Reading an antibody interface on alpha-galactosidase

Charged side chains need water or polar partners, while greasy ones favor being covered. This site on Escherichia coli alpha-galactosidase mixes both kinds across helices, strands and loops, and an antibody Fv must accommodate them together. All structures and outcomes here are computed predictions, not measurements.

The target sequence is: MMSAPKITFIGAGSTIFVKNILGDVFHREALKTAHIALMDIDPTRLEESHIVVRKLMDSAGASGKITCHTQQKEALQDADFVVVAFSDWRL

The starting Fv is: VH: EVQLVESGGGLVQPGGSLRLSCAASGFTVDDYFIHWVRQAPGKGLEWVAGIGPSGDVTYYADSVKGRFTISADTSKNTAYLQMNSLRAEDTAVYYCARPSYDYGTAFAYWGQGTLVTVSS VL: DIQMTQSPSSLSASVGDRVTITCRASQFVYGSSLAWYQQKPGKAPKLLIYGASKLVSGVPSRFSGSGSGTDFTLTISSLQPEDFATYYCQQNYGSSRTFGQGTKVEIK

Co-folded model of the target and the binder:
């Protein structure tokens, strides 16, 4: 059994950016079991993104777990893909 | 079906310690941010602390930083607030609260609270 | 570290009155980070409004919220006997969450 891929978002407080990327990711059935790791230094922004990602995953039928991190090391551990958000992607 | 039940409140002397529990049912504590909010008698609401799903995301109000520690135990489906170096101004009803994904980060679910009294 | 100031701190009103409660933030708050709660004595708070203006399912339509930036308003269009309570605004945009000091609505 192949383990689910881990996709880590650095700067995950950019909620709209994370939502848009994951909207595209979950068009692929093989990625619907992915572990989504959300990393940001701001826990308030992380909570906002966590709620949006959970809602998105439920609606897309994605079954992977979601984890939240304020430390980059744990977020990146065993990551298969890393997505980095640049500042001011919110419009 | 979502329920939060606080326990562990009581009377404690200044400088003492208490651990509050927030027992969850209808959801797994590791799936949501869990928060503590307190209310001193006759006063308003004050957010105290929050913990995220991985357990490495914790944050605190300045009034309790260094004295209080929020934690969670997934095997018991319970969040905790360890309160050390208690002061008279920590006297309050302590609620645990959780957002739902339907209403953003607003606290959709609350327990009924547990009273902590810090007095000689 | 955003201060939330409610006005008034208390008011007396009659059944059927229109009630307006304001909440002012010390700095900008996204409306998506603004909520209103109702609390009756001896009870936990109950969420009424989220996202500044969105009504929680099951909350009567006489409740409404509005505002943006630093100024937010809760309105009860026709006060009912069960609406006598204390109301709190809350922001969760800043680094910590803060509530307004509350507005007590009493029967006249």

Numbering runs sequentially along each chain. Antibody residues are marked heavy or light, and all others belong to the target. Each variant is built on the running best, initially the starting Fv, and compared with it.

What happens with heavy F33→Y and heavy Y59→D? Heavy F33, in CDR-H1, rests against target L46, E47, H50 and C68, while heavy Y59, in CDR-H2, lies on P43 and hydrogen-bonds to E47. The pair is predicted to be harmful. The tyrosine loses L46, and the aspartate only grazes P43 and makes no bond to E47. Lost packing and an acid brought near a glutamate are both plausible costs.

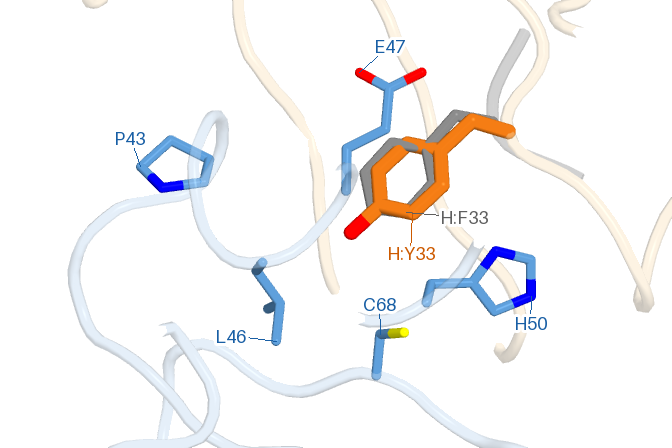
Heavy F33→Y near target P43, L46, E47, H50 and C68, with the old side chain gray, the new one orange and target residues blue. Dashes in these pictures mark polar contacts in a single prediction; some don't hold up in repeat predictions, and the text doesn't count them.

How about heavy F33→L with light Y93→H? The first replaces that same ring, and the second alters a CDR-L3 residue whose backbone hydrogen-bonds to target R45. The modelled interface deteriorates sharply, and no reliable placement of the antibody emerges. Leucine may be a poor substitute for a broad, flat ring, though either mutation could be responsible.

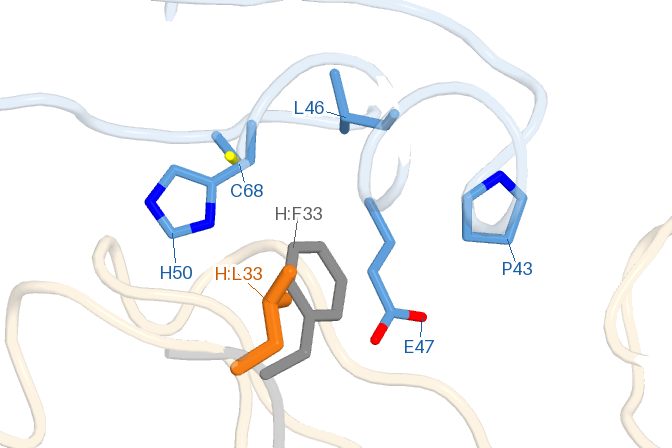
Heavy F33→L beside target P43, L46, E47, H50 and C68.

What does light Y30→R do? This CDR-L1 tyrosine has no consistent contact with the target. Computed binding goes up, and the variant becomes the running best. The arginine forms a salt bridge with target E48, which apparently outweighs its closeness to the positive R45.

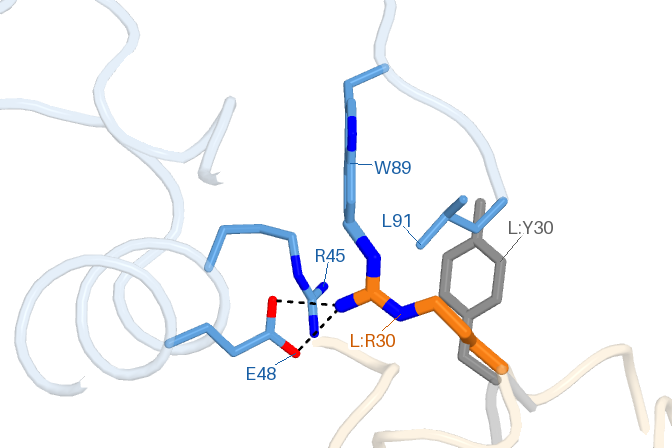
Light Y30→R with target R45, E48, W89 and L91.

What follows from heavy S54→G and heavy Y101→V? In the running best, the CDR-H2 serine sits against target T67, and the CDR-H3 tyrosine lies on R54 and hydrogen-bonds to D58. The modelled interaction gets stronger, so both mutations are kept. The glycine just brushes T67, and the valine packs against R54 and K55. Heavy F33 picks up L46, although heavy D31 loses its salt bridge to R54 and heavy T105 leaves I51. Valine may fit the hydrocarbon stems of the basic residues, but its share cannot be separated from the glycine's.

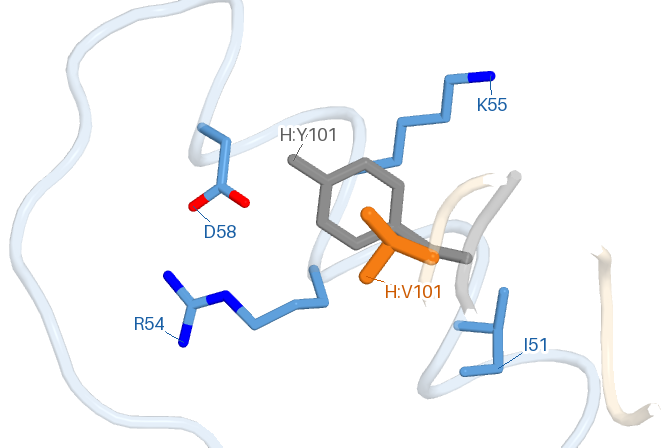
Heavy Y101→V among target I51, R54, K55 and D58.

How does heavy P53→G fare? This CDR-H2 proline packs against target H50 and C68, and shares a backbone hydrogen bond with C68. The mutation is predicted to be harmless but brings no clear gain, so it is not kept. The backbone bond survives, and heavy D31 regains its salt bridge to R54, perhaps offsetting the lost packing.

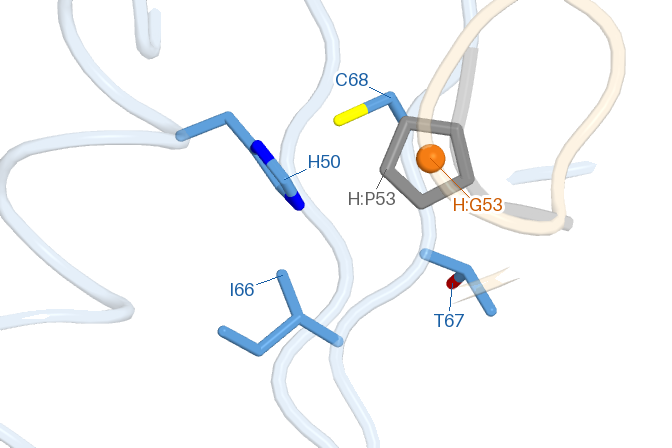
Heavy P53→G next to target H50, I66, T67 and C68.

What comes of heavy G104→L with light R30→H? The CDR-H3 glycine grazes target I51, and the arginine bridges to E48 while lying near R45. The modelled interface improves, making this the running best. The leucine still only grazes I51, but heavy V101 now packs there. The histidine gives up the salt bridge and settles on L91, while light Y93 trades its backbone bond to R45 for one to R90, against which it also packs. Added packing and relief of charge repulsion may both contribute.

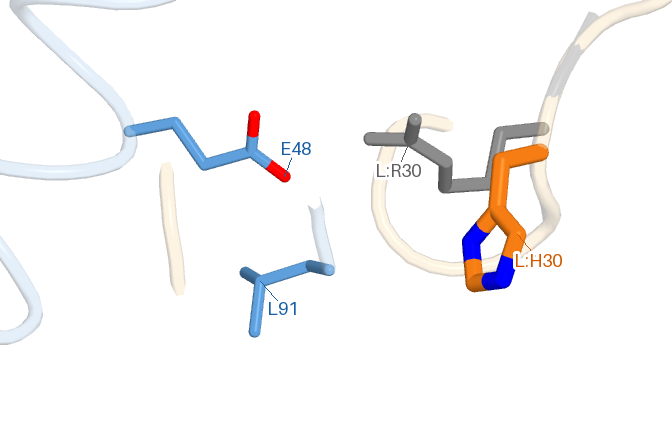
Light R30→H with target E48 and L91.

What is the effect of heavy F33→Q and heavy Y59→S? The phenylalanine covers target L46, E47, H50 and C68, and the tyrosine now packs only on P43. Computed binding goes down steeply, leaving no dependable model of the complex. Exchanging both rings for polar side chains probably removes too much packing surface.

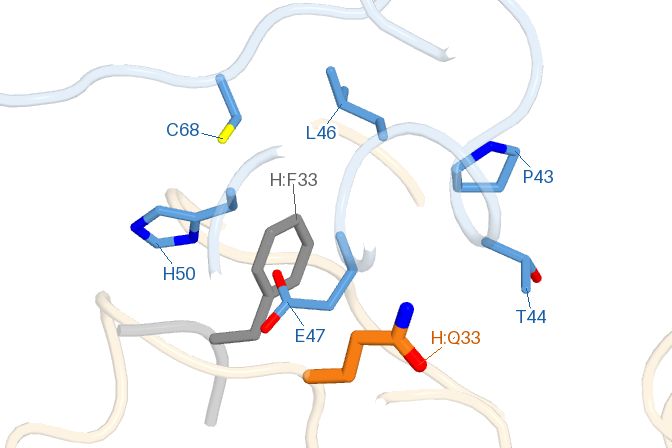
Heavy F33→Q near target P43, T44, L46, E47, H50 and C68.

And heavy Y32→F with heavy V101→K? The CDR-H1 tyrosine contacts target H50, I51 and R54, and the valine contacts I51, R54 and K55. The modelled interaction gets much weaker. The phenylalanine retains only R54, while the lysine packs on K55 and forms a salt bridge with D58. Heavy D31 also bridges to R54 again, but light Y93 loses its bond to R90. The new ion pairs seem not to repay the packing lost, notably at I51.

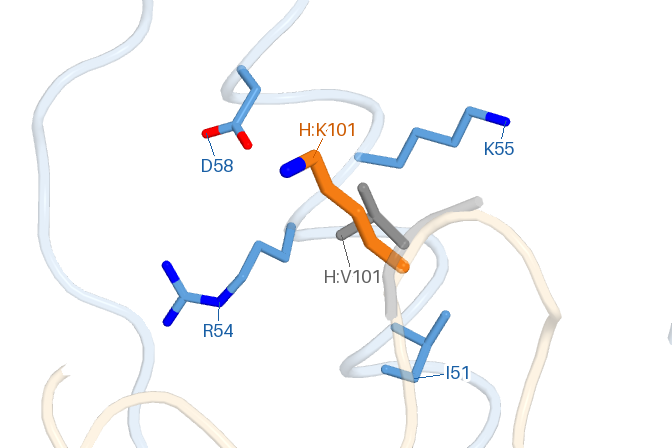
Heavy V101→K among target I51, R54, K55 and D58.

What do heavy D56→S and light G94→S bring? The CDR-H2 aspartate hydrogen-bonds to target H69 and lies against the like-charged E74, while the CDR-L3 glycine bonds to T44 through its backbone. Computed binding stays about level, and the running best stands. Heavy S56 hydrogen-bonds to E74 and the C68 backbone, and light S95 takes over the bond to T44. This looks like an even exchange of polar contacts.

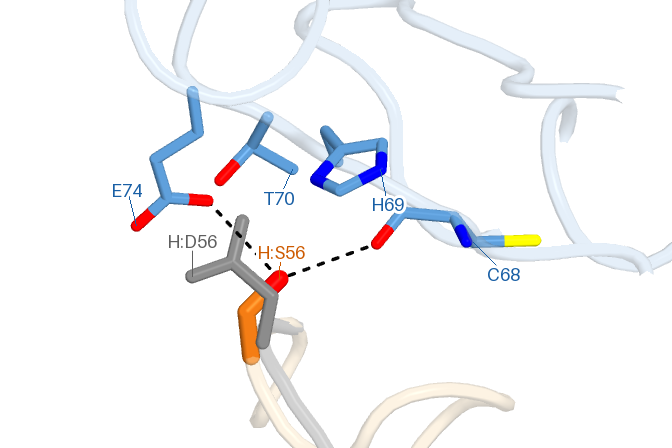
Heavy D56→S beside target C68, H69, T70 and E74.

Where does heavy P99→T lead? This CDR-H3 proline makes only glancing contact with target E47 and I51. The mutation is predicted to be very harmful, and the antibody can no longer be placed with confidence. Direct contacts do not explain this, but proline restricts its backbone and may hold the loop in shape.

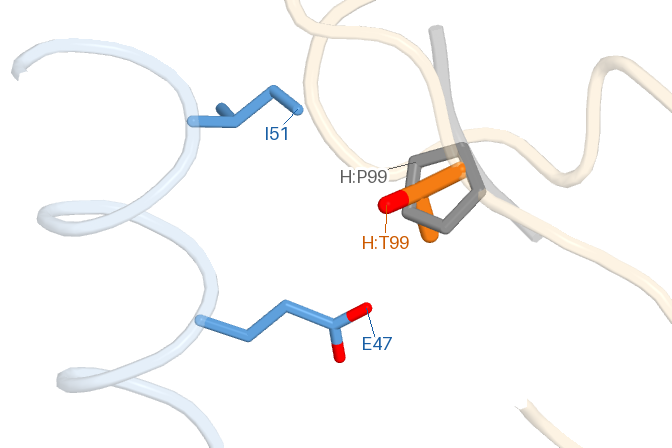
Heavy P99→T, laid onto the earlier design's pose, with target E47 and I51.

What about heavy F33→S alone? It removes the ring lying on target L46, E47, H50 and C68. The modelled interface deteriorates severely, with no trustworthy binding arrangement. Here the loss belongs to this one position, probably because a small polar side chain cannot fill the ring's space.

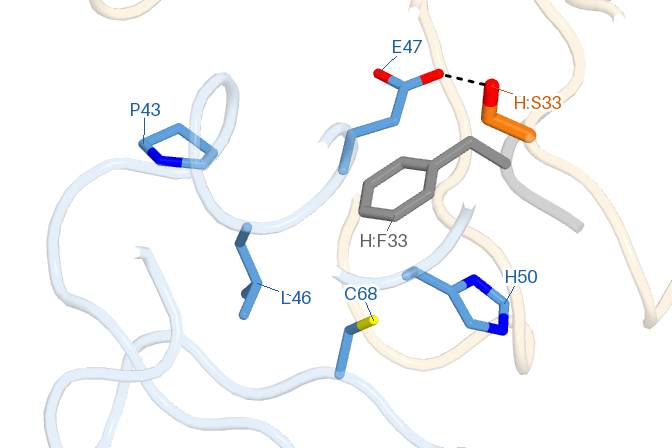
Heavy F33→S near target P43, L46, E47, H50 and C68.

How do light S32→D and light R97→Q perform? The CDR-L1 serine skims target L91, and the CDR-L3 arginine forms a salt bridge with E47. Computed binding goes down. The aspartate finds no stable partner, and the glutamine offers E47 a neutral hydrogen bond. Light Y93 also shifts its bonding from R90 to T44 and R45. Both mutations make the antibody more negative near an acidic helix face, a likely cost.

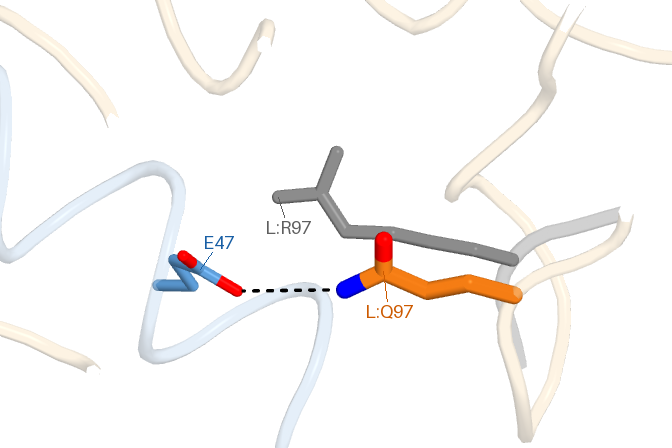
Light R97→Q with target E47.

What results from heavy H35→Y with light R97→N? The CDR-H1 histidine hydrogen-bonds to target E47, the arginine's salt-bridge partner. The modelled interaction gets weaker. Both new side chains hydrogen-bond to E47, as does light N92, and the tyrosine packs against it, while light Y93 loses its bond to R90. Neutral donors may not replace a countercharge, or the tyrosine may fit poorly.

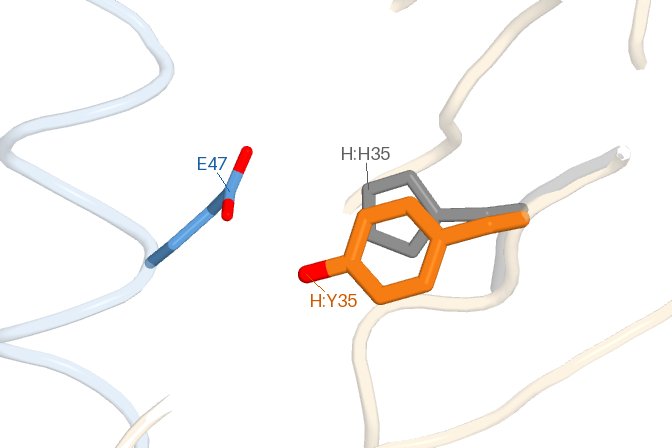
Heavy H35→Y with target E47.

What happens under heavy Y59→K and heavy L104→G? The tyrosine lies on target P43, and the leucine, which grazes I51, reverts to its starting identity. The combination is predicted to be harmful. The lysine keeps P43 and adds a hydrogen bond to T44, but heavy F33 loses L46, heavy V57 loses P43 and heavy V101 loses I51. That last contact arrived with the leucine and leaves with it, suggesting that heavy L104 supports its neighbor.

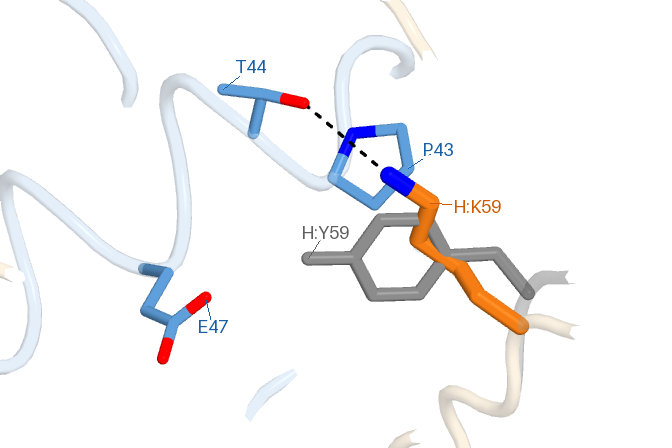
Heavy Y59→K near target P43, T44 and E47.

How does heavy H35→Y do alongside light S95→T? The histidine bonds to target E47, and the CDR-L3 serine just reaches T44. Computed binding goes down markedly. The tyrosine bonds to and packs on E47, and the threonine still only skims T44. Elsewhere, heavy V57 leaves P43, light H30 leaves L91, and light Y93 switches its bond from R90 to R45. The bulkier residues may nudge the Fv out of position.

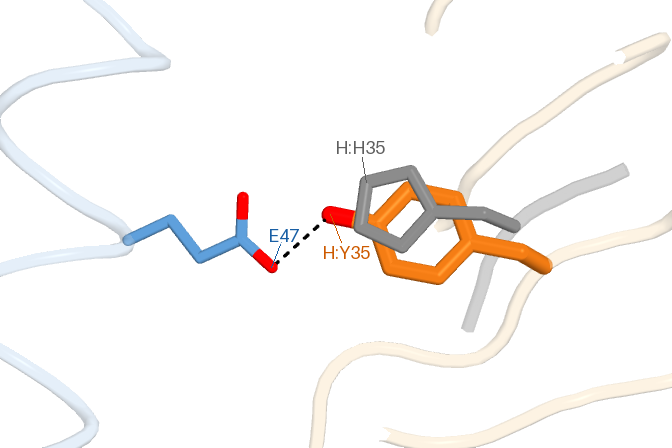
Heavy H35→Y beside target E47.

What of heavy F33→R with heavy V57→F? The phenylalanine covers target L46, E47, H50 and C68, and the CDR-H2 valine nestles against P43, C68, H69 and T70. The modelled interface deteriorates drastically, and no credible complex is found. Arginine could in principle pair with E47, but it probably fills the ring's space poorly, and the new phenylalanine may crowd the valine's niche.

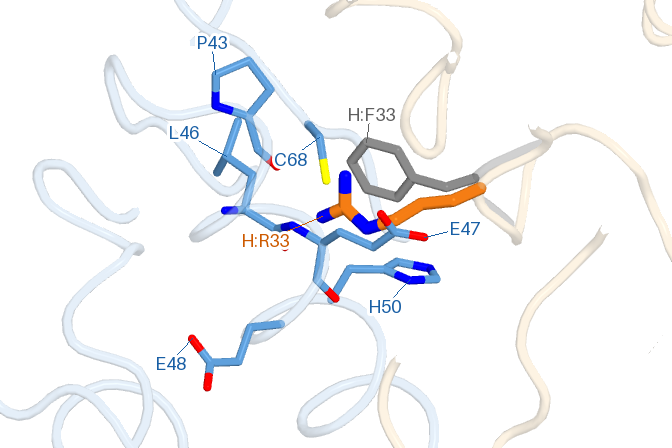
Heavy F33→R, laid onto the earlier design's pose, with target P43, L46, E47, E48, H50 and C68.

What does heavy H35→Y do by itself? The histidine's contact is its hydrogen bond to target E47. The modelled interaction gets weaker. The tyrosine keeps that bond and adds packing, and light N92 also bonds to E47, so the contacts do not explain the decline, though extra bulk might. This mutation could thus account for the loss seen with light R97→N, while light S95→T appears to have deepened the loss in its pairing.

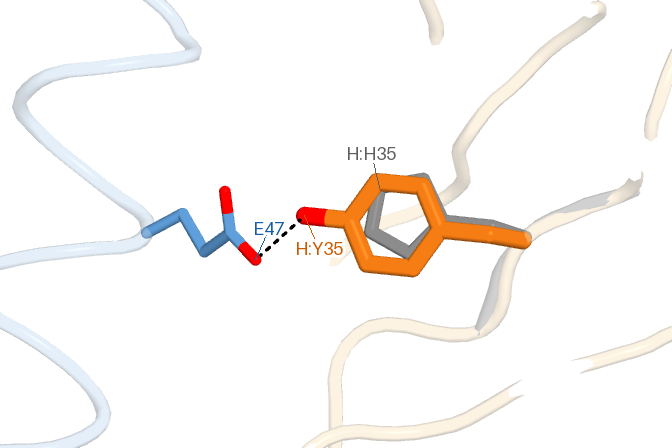
Heavy H35→Y as a single mutation, with target E47.

The best design overall carries heavy S54→G, heavy Y101→V, heavy G104→L and light Y30→H, the last by way of arginine. Its computed binding is far above that of the starting Fv, and its interface is modelled with confidence.

Its sequence is: VH: EVQLVESGGGLVQPGGSLRLSCAASGFTVDDYFIHWVRQAPGKGLEWVAGIGPGGDVTYYADSVKGRFTISADTSKNTAYLQMNSLRAEDTAVYYCARPSVDYLTAFAYWGQGTLVTVSS VL: DIQMTQSPSSLSASVGDRVTITCRASQFVHGSSLAWYQQKPGKAPKLLIYGASKLVSGVPSRFSGSGSGTDFTLTISSLQPEDFATYYCQQNYGSSRTFGQGTKVEIK

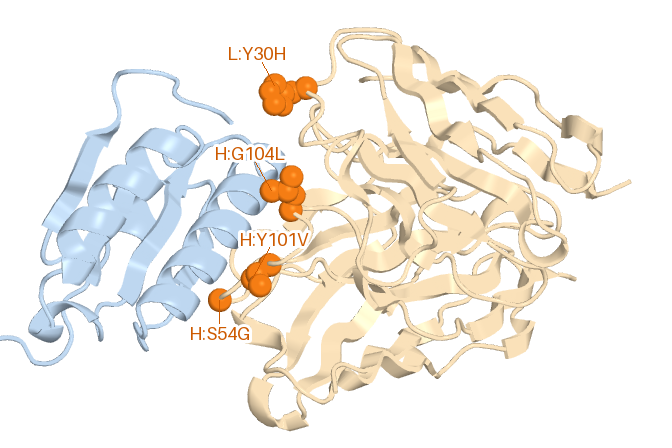
The whole final complex, with the target pale blue, the antibody pale orange and side chains that differ from the start as orange spheres.

The predictions favor phenylalanine at heavy 33, covering target L46, E47, H50 and C68, and proline at heavy 99, probably for loop shape. Around target E47, they favor a compact hydrogen-bonding histidine at heavy 35 and, less certainly, a positive arginine at light 97. Evidence from paired mutations supports heavy Y32 and a small nonpolar heavy V101 along the target helix at I51 and R54, with heavy L104 nearby. It also supports heavy V57 and Y59 packing around target P43, and light H30 and Y93 meeting L91 and R90. Heavy 53, heavy 56 and light 94 appear more tolerant. The predictions argue against removing the heavy 33 ring or the heavy 99 proline, enlarging heavy 35 to tyrosine, and giving up established packing for an extra salt bridge or hydrogen bond.